Student: The target is the flagellar assembly factor FliW from Desulfovibrionaceae: MANSNKKEIETRLGKRTITLDKIITFPRGIIGYEEKREFTLLQLKEDAPFLLLQSTEDSQLGFLVCDPFSFFNDYQIKVGDAEQLLLQIERVDQVAVLCTVTIPLGKPEDISINLSGPILINHEAHIGLQVPQVETKYQSRIYLNKLNKLTD

The starting design is a 67-residue minibinder: MEYFDIDDFANPPFDISEDDLDKLDDPENRALLAAILIAIEIYAGLYIPRNSKEYRERYRKSIKLEQ

Here is the predicted structure of the unmutated complex.
């Protein structure tokens, strides 16, 4: 049953029906893709920590992301005044944090997470922003199958 | 009220499976789906649920709003 709140789009995982009010605006895009301004989250499996952040403007553009707090006890991020204004943050509980994930071809056990460039989403304002963590020196490639320090 | 569950904001789950691989024509997209399925299985025991007390504590201490 289609309704006016829904749209079918092409995604990296095939055709998917999305809910229009769950589209997220990225006023500065994502690093490397600054011209793409609209994304949505695709939940892949119930209760799994991985999601696909899919462009609604380009069917070939989607980032595998994960919830870093599902994996790491000591991960903390800093959000400065400028980012707080862009994200329209009024309370911390408005903020979702996602990290991009890389899975090498042919070596899925070597999955890694980029902790240095978290993507923040204000889930009430529907605004997203990538917020590089330049001073904490978080690793951009943390392997889940290894014991790692989050910083060097 | 003390934590946000991203699943409530995301589009509803598709329950992806190996059967979905046959529906994808693009080999890079098939590789992505296959990698996701493997990652979910390999790492199922290494993550904590978002409705757990441990997750809420991590979330609560995780974000510093700085001046």

Where do they meet?

Tutor: The binder's opening loop lies along target L41 to L44, and its second helix covers target R12, L13, F50 and L64. Its third helix sits against target D67, F69 and S70, and its closing strand pairs with target I77 to V79. Every structure and outcome here is predicted, with no binding measured.

Student: Judge the F14→E mutant: does predicted binding drop?

Tutor: No, it holds steady. The loop phenylalanine rests on target R16 and L42. Glutamate gives up L42 but forms a salt bridge with R16 and a hydrogen bond to the target's T17 backbone, apparently an even trade. The starting design remains the incumbent.

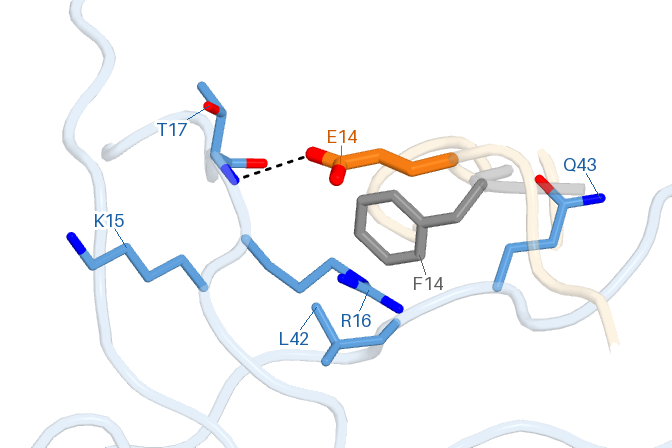
F14→E near target R16, T17 and L42, with the old side chain gray, the new one orange and target residues blue. These views use one predicted model apiece and draw its polar contacts as dashes; the text counts only contacts that most of the models share.

Student: Is L24→H with R58→L an upgrade or a downgrade?

Tutor: A predicted downgrade, so neither is kept. Histidine touches target L13, as leucine does. In the third helix, R58 hydrogen-bonds to the target's F69 backbone and lies against F69, F72 and N73, whereas leucine reaches only N73. That loss is the likelier cause, though the swaps come together.

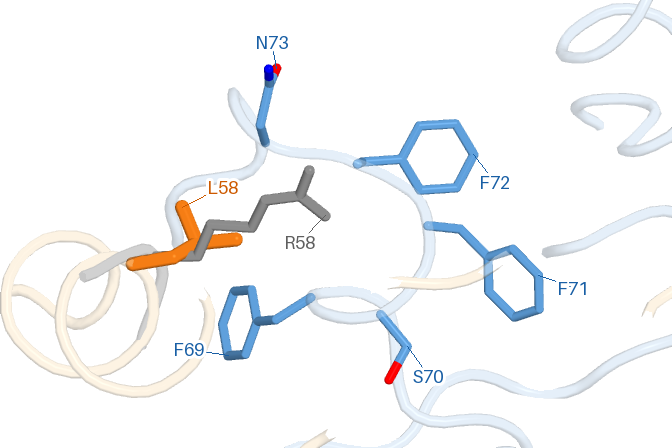
R58→L beside target F69, F72 and N73.

Student: Hypothetically, would F9→G, R50→H, S62→R and K64→Y together make binding worse or better?

Tutor: Worse, by prediction, and the incumbent stays. Glycine removes a loop ring nestled against target I24, L41 and I121, and histidine loses the salt bridge to target D67. R62 adds hydrogen bonds to target N73, and Y64 preserves the strand pairing. The losses seem to outweigh the gains.

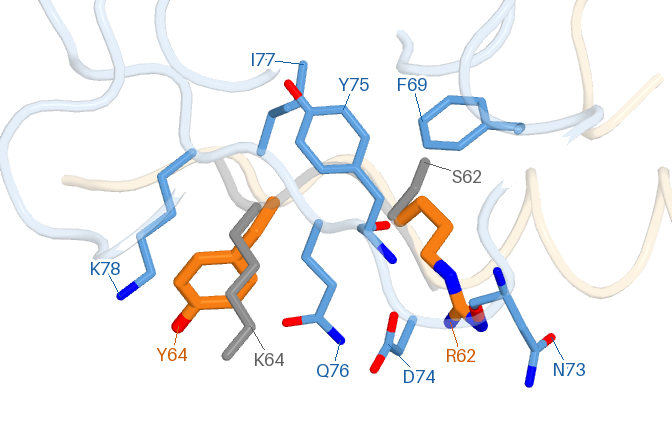
S62→R and K64→Y along target N73 to K78.

Student: Does K64→R alone improve binding?

Tutor: Yes, it is predicted to, and this mutant becomes the incumbent. Both positively charged residues pair through their backbone with target I77 and V79 and lean on K78. Binder P13 newly touches target K45, far away, but the contacts don't really explain the gain.

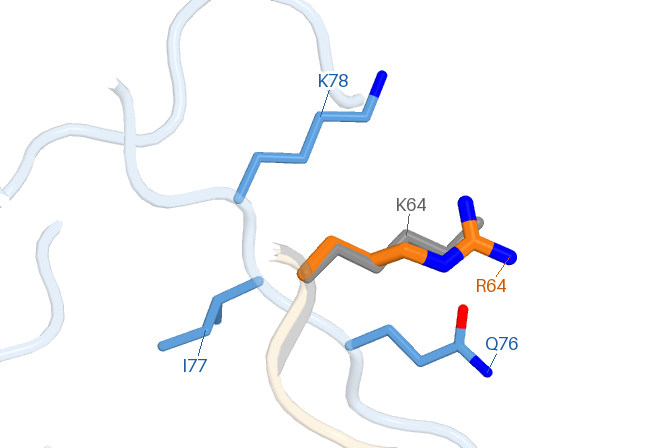
K64→R next to target Q76, I77 and K78.

Student: Might the mutant with R58→K and L65→F be expected to bind more poorly?

Tutor: Yes, much poorer binding is expected, so both are dropped. Lysine hydrogen-bonds to target N73 but loses arginine's hold on F69 and F72, perhaps because it is shorter and lacks the broad guanidinium tip. On the strand, phenylalanine meets the same target residues as leucine: V79, Q84, I89 and V92. It may crowd them, but I can't apportion the blame.

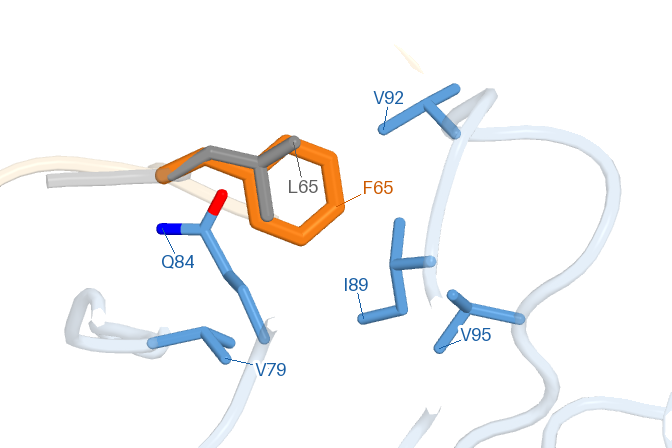
L65→F among target V79, Q84, I89 and V92.

Student: Judge A39→G: does binding drop?

Tutor: No, it holds steady in the prediction, and alanine stays. Its methyl group in the second helix rests on target F50, which glycine only grazes. That small contact appears dispensable.

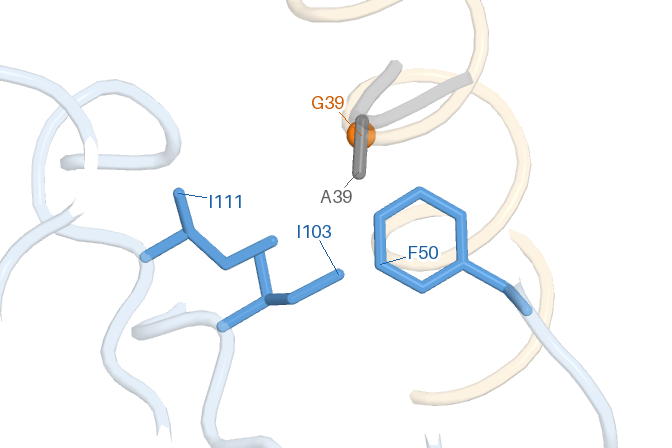
A39→G near target F50 and I103.

Student: Is I48→M an upgrade or a downgrade?

Tutor: Neither; it is a predicted sideways move and isn't kept. Both loop residues lie against target S70 and bond to it backbone to backbone, which probably matters more than the side chain's shape.

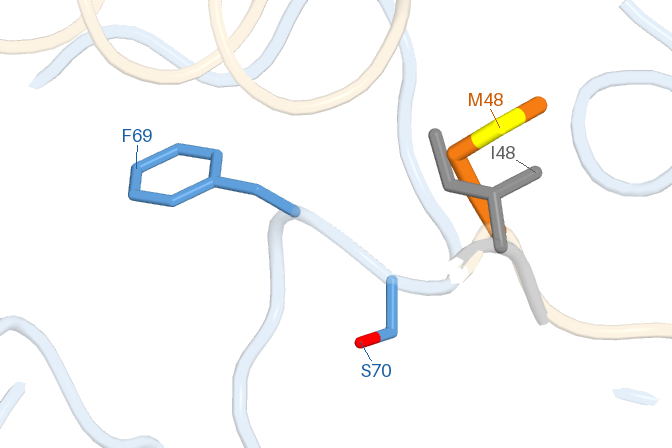
I48→M beside target F69 and S70.

Student: Would Y55→I make this binder worse or better?

Tutor: Worse, the prediction says, so tyrosine stays. From the third helix it hydrogen-bonds to target D67 and touches F69 and S70. Isoleucine keeps those two neighbours but has no hydroxyl for D67. Binder R50 also loses its salt bridge there, while binder Y59 trades its bonds to the target's V92 and V95 backbone for one to D67. Y55 seems to organize this polar network.

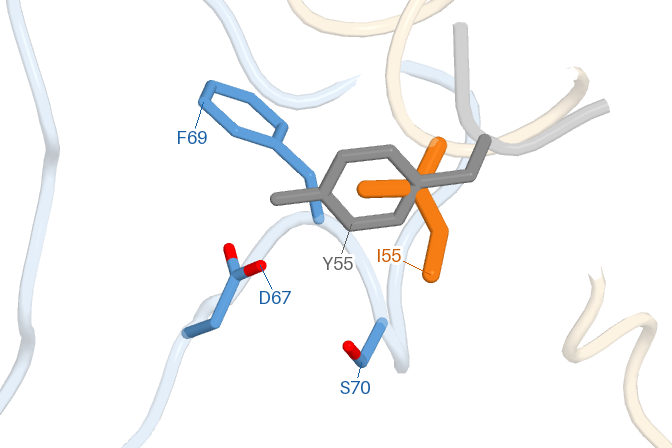
Y55→I near target D67, F69 and S70.

Student: Does L32→F with L46→K improve binding?

Tutor: Yes, in the model, and both join the incumbent. In the second helix, L32 touches only target R12, while the larger phenylalanine also reaches L13, L52 and L64. The loop swap at 46 gives up target N148 and just brushes F71, and binder Y43 settles against target F50 and F71. Filling the leucine-lined patch is a plausible reason, though neither swap appears alone.

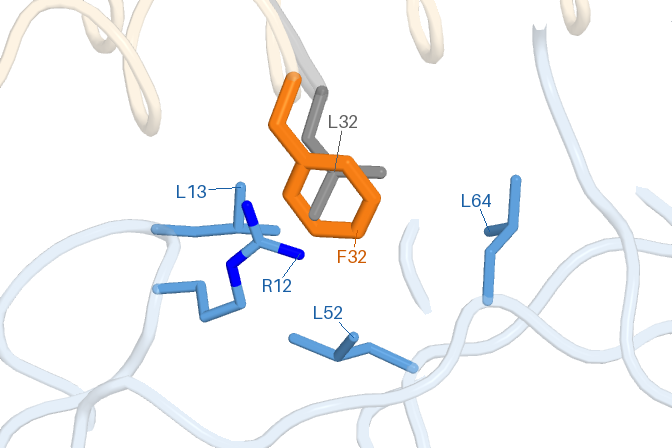
L32→F among target R12, L13, L52 and L64.

Student: Might F4→P, A35→G, I48→V and S62→G together be expected to weaken binding?

Tutor: No; this mutant should bind better, and it becomes the incumbent. Proline in the opening loop keeps phenylalanine's contacts with target A96 and H123 and adds D93 and V95. G35 eases off target I103, V48 keeps its hold on target S70, and G62 loses target F69 but retains the backbone bond to I77. Every side chain shrinks, which may allow a closer fit, but no single swap can take the credit.

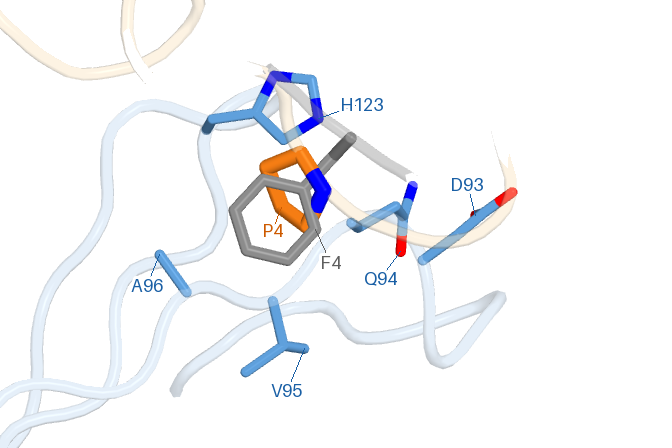
F4→P near target D93, V95, A96 and H123.

Student: Judge A31→E with R64→S: does binding drop?

Tutor: No, predicted binding holds steady, and the incumbent is unchanged. Glutamate in the second helix rests on target L105, which alanine hardly reaches. Serine keeps the pairing with target I77 and V79, so despite arginine's earlier gain, a long positive side chain doesn't look essential at 64.

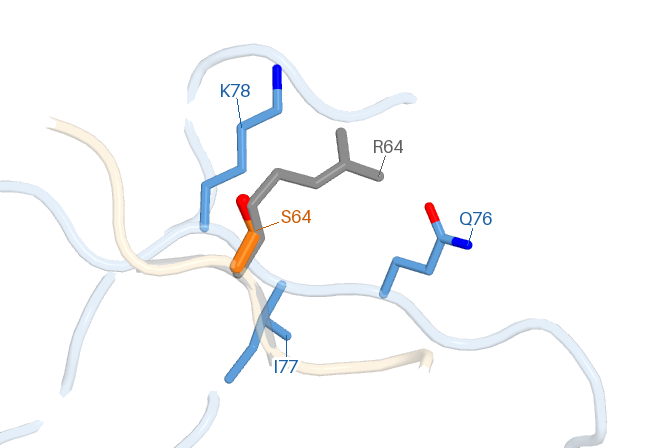
R64→S next to target Q76, I77 and K78.

Student: Is E66→R an upgrade or a downgrade?

Tutor: Neither, as modelled, so glutamate stays. E66 lies against target K78, and its backbone bonds to V79 and Q84. Arginine only skims this area, perhaps repelled by K78. The unchanged outcome suggests the strand's end can loosen at little cost.

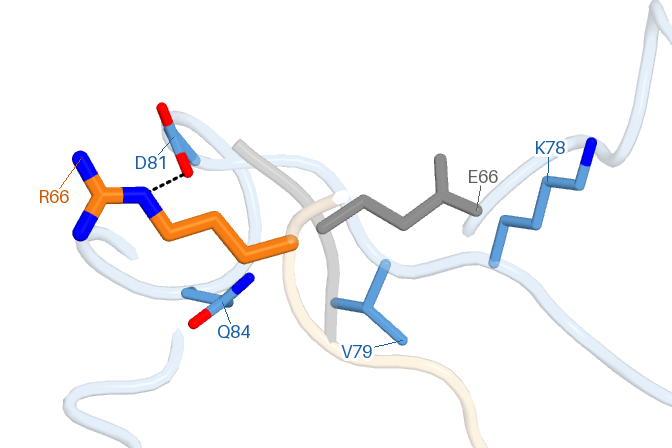
E66→R near target K78, V79, D81 and Q84.

Student: Hypothetically, would D8→L with Y59→K make binding worse or better?

Tutor: Worse, as computed, and both are discarded. The loop swap at 8 exchanges contact with target H123 for a backbone bond to K22. In the third helix, Y59 lies on target F69 and V92 and hydrogen-bonds to the V92 and V95 backbone. Lysine keeps F69 and V95 but loses V92, and binder P4 slips off target D93, V95 and A96. I suspect the missing ring, although that swap isn't isolated.

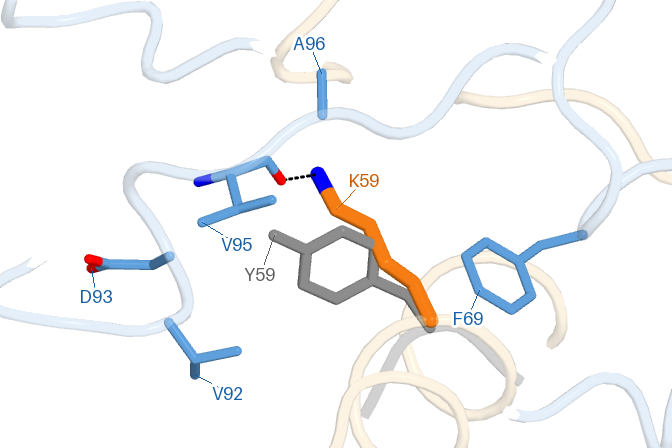
Y59→K near target F69, V92 and V95.

Student: Does combining A10→H, Y43→L, Y59→L and Q67→H improve binding?

Tutor: No, it makes predicted binding far worse, so none is kept. H10 gains a hydrogen bond to target Q43, and binder position 67 stays peripheral. L43 retains the hydrophobic neighbours of that second-helix tyrosine but loses its bond to the target's N145 backbone. L59 touches only target F69. Both leucines lack a ring and a hydroxyl, which may be the shared problem.

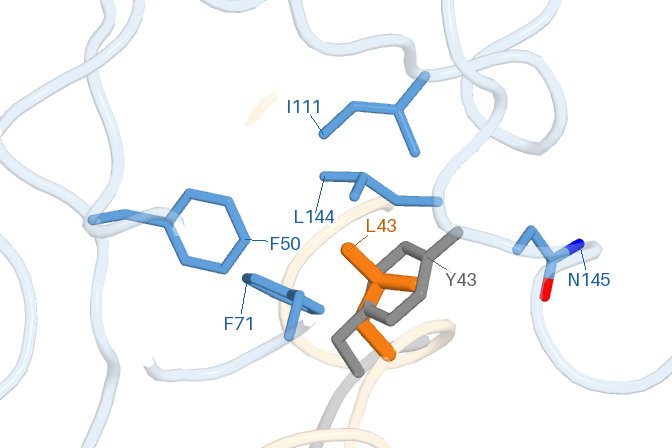
Y43→L among target F50, F71, I111, L144 and N145.

Student: Might the E28→P mutant be expected to bind more poorly?

Tutor: No; binding should be similar, and the incumbent stands. Either residue makes only glancing contact with target R12. Position 28 is early in the second helix, where proline is often tolerated.

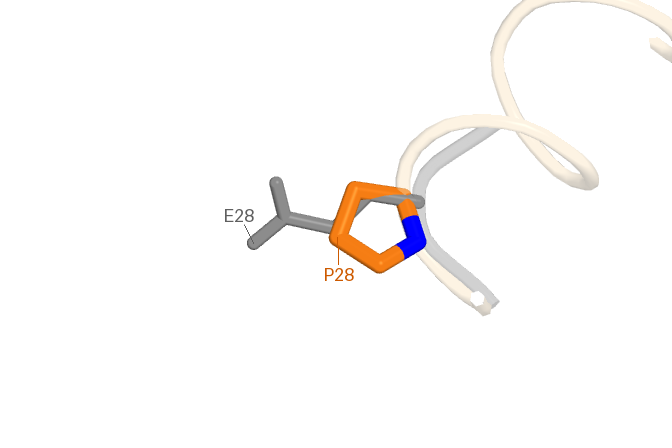
E28→P, with no target residue close enough to be drawn.

Student: Judge N29→Q, I36→G, A39→D and E66→L together: does binding drop?

Tutor: Yes, it is predicted to drop sharply, and all are rejected. In the second helix, Q29 keeps the bond to the target's R12 backbone but loses asparagine's other contacts with R12. G36 removes the bulk against target L44 and L64, and D39 puts a charge by target F50 and loses that contact. L66 preserves the strand's backbone bonds, so the damage probably lies in the helix.

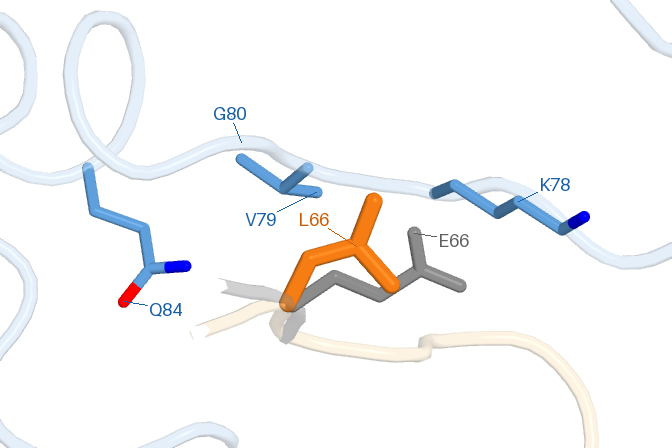
E66→L beside target K78, V79, G80 and Q84.

Student: Is I42→V an upgrade or a downgrade?

Tutor: Neither; the prediction is level, and isoleucine stays. It only brushes target P108 and E109 from the second helix, and the shorter valine makes no lasting contact, so there seems little to lose.

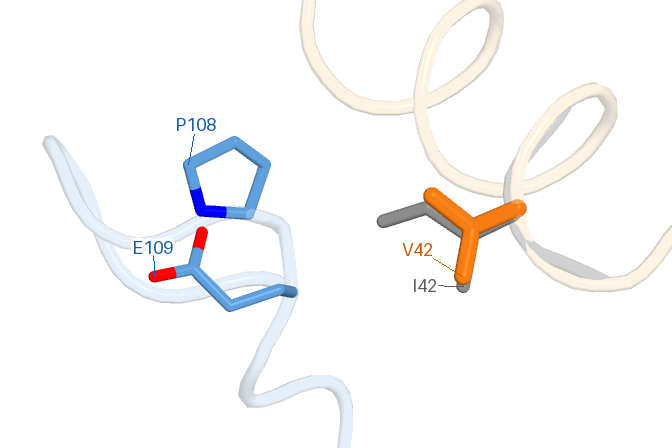
I42→V near target P108 and E109.

Student: Which design comes out best overall?

Tutor: The incumbent carrying F4→P, L32→F, A35→G, L46→K, I48→V, S62→G and K64→R. It is predicted to bind far better than the start, with a confidently modelled interface: MEYPDIDDFANPPFDISEDDLDKLDDPENRAFLAGILIAIEIYAGKYVPRNSKEYRERYRKGIRLEQ

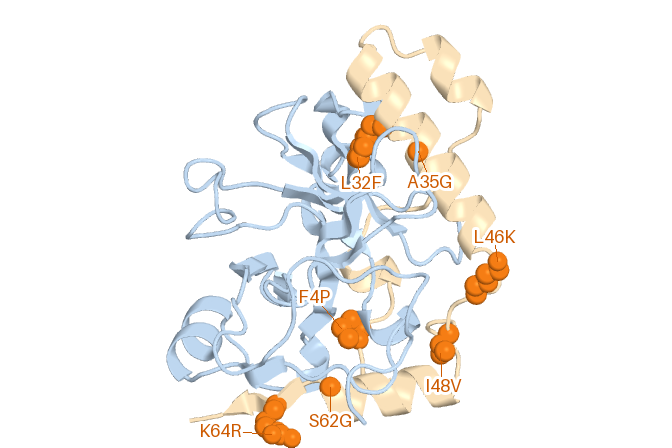
The final complex, target pale blue and binder pale orange, with side chains that differ from the start as orange spheres.

Student: So what does this target want from a binder?

Tutor: The predictions favor hydrophobic bulk on the binder's second helix: F32 against target L13, L52 and L64, I36 against target L44 and L64, and Y43 against target F50 and F71. On the third helix they favor side chains that both pack and hydrogen-bond: Y55 for target D67, R58 for target F69, and Y59 for target V92 and V95. Of these, only Y55 is changed on its own, so the rest are less certain.

The favored design also keeps binder F9 and N11 on target L41, pairs its closing strand with target I77 to V79, and holds leucine at 65. Small residues suit binder positions 4, 35 and 62, at least in combination, while 14, 28, 42, 48 and 66 tolerate the single swaps tried. The predictions argue against replacing the interface tyrosines or R58, and, more tentatively, against glycine at 9 or 36, a charge at 39, or a ring at 65.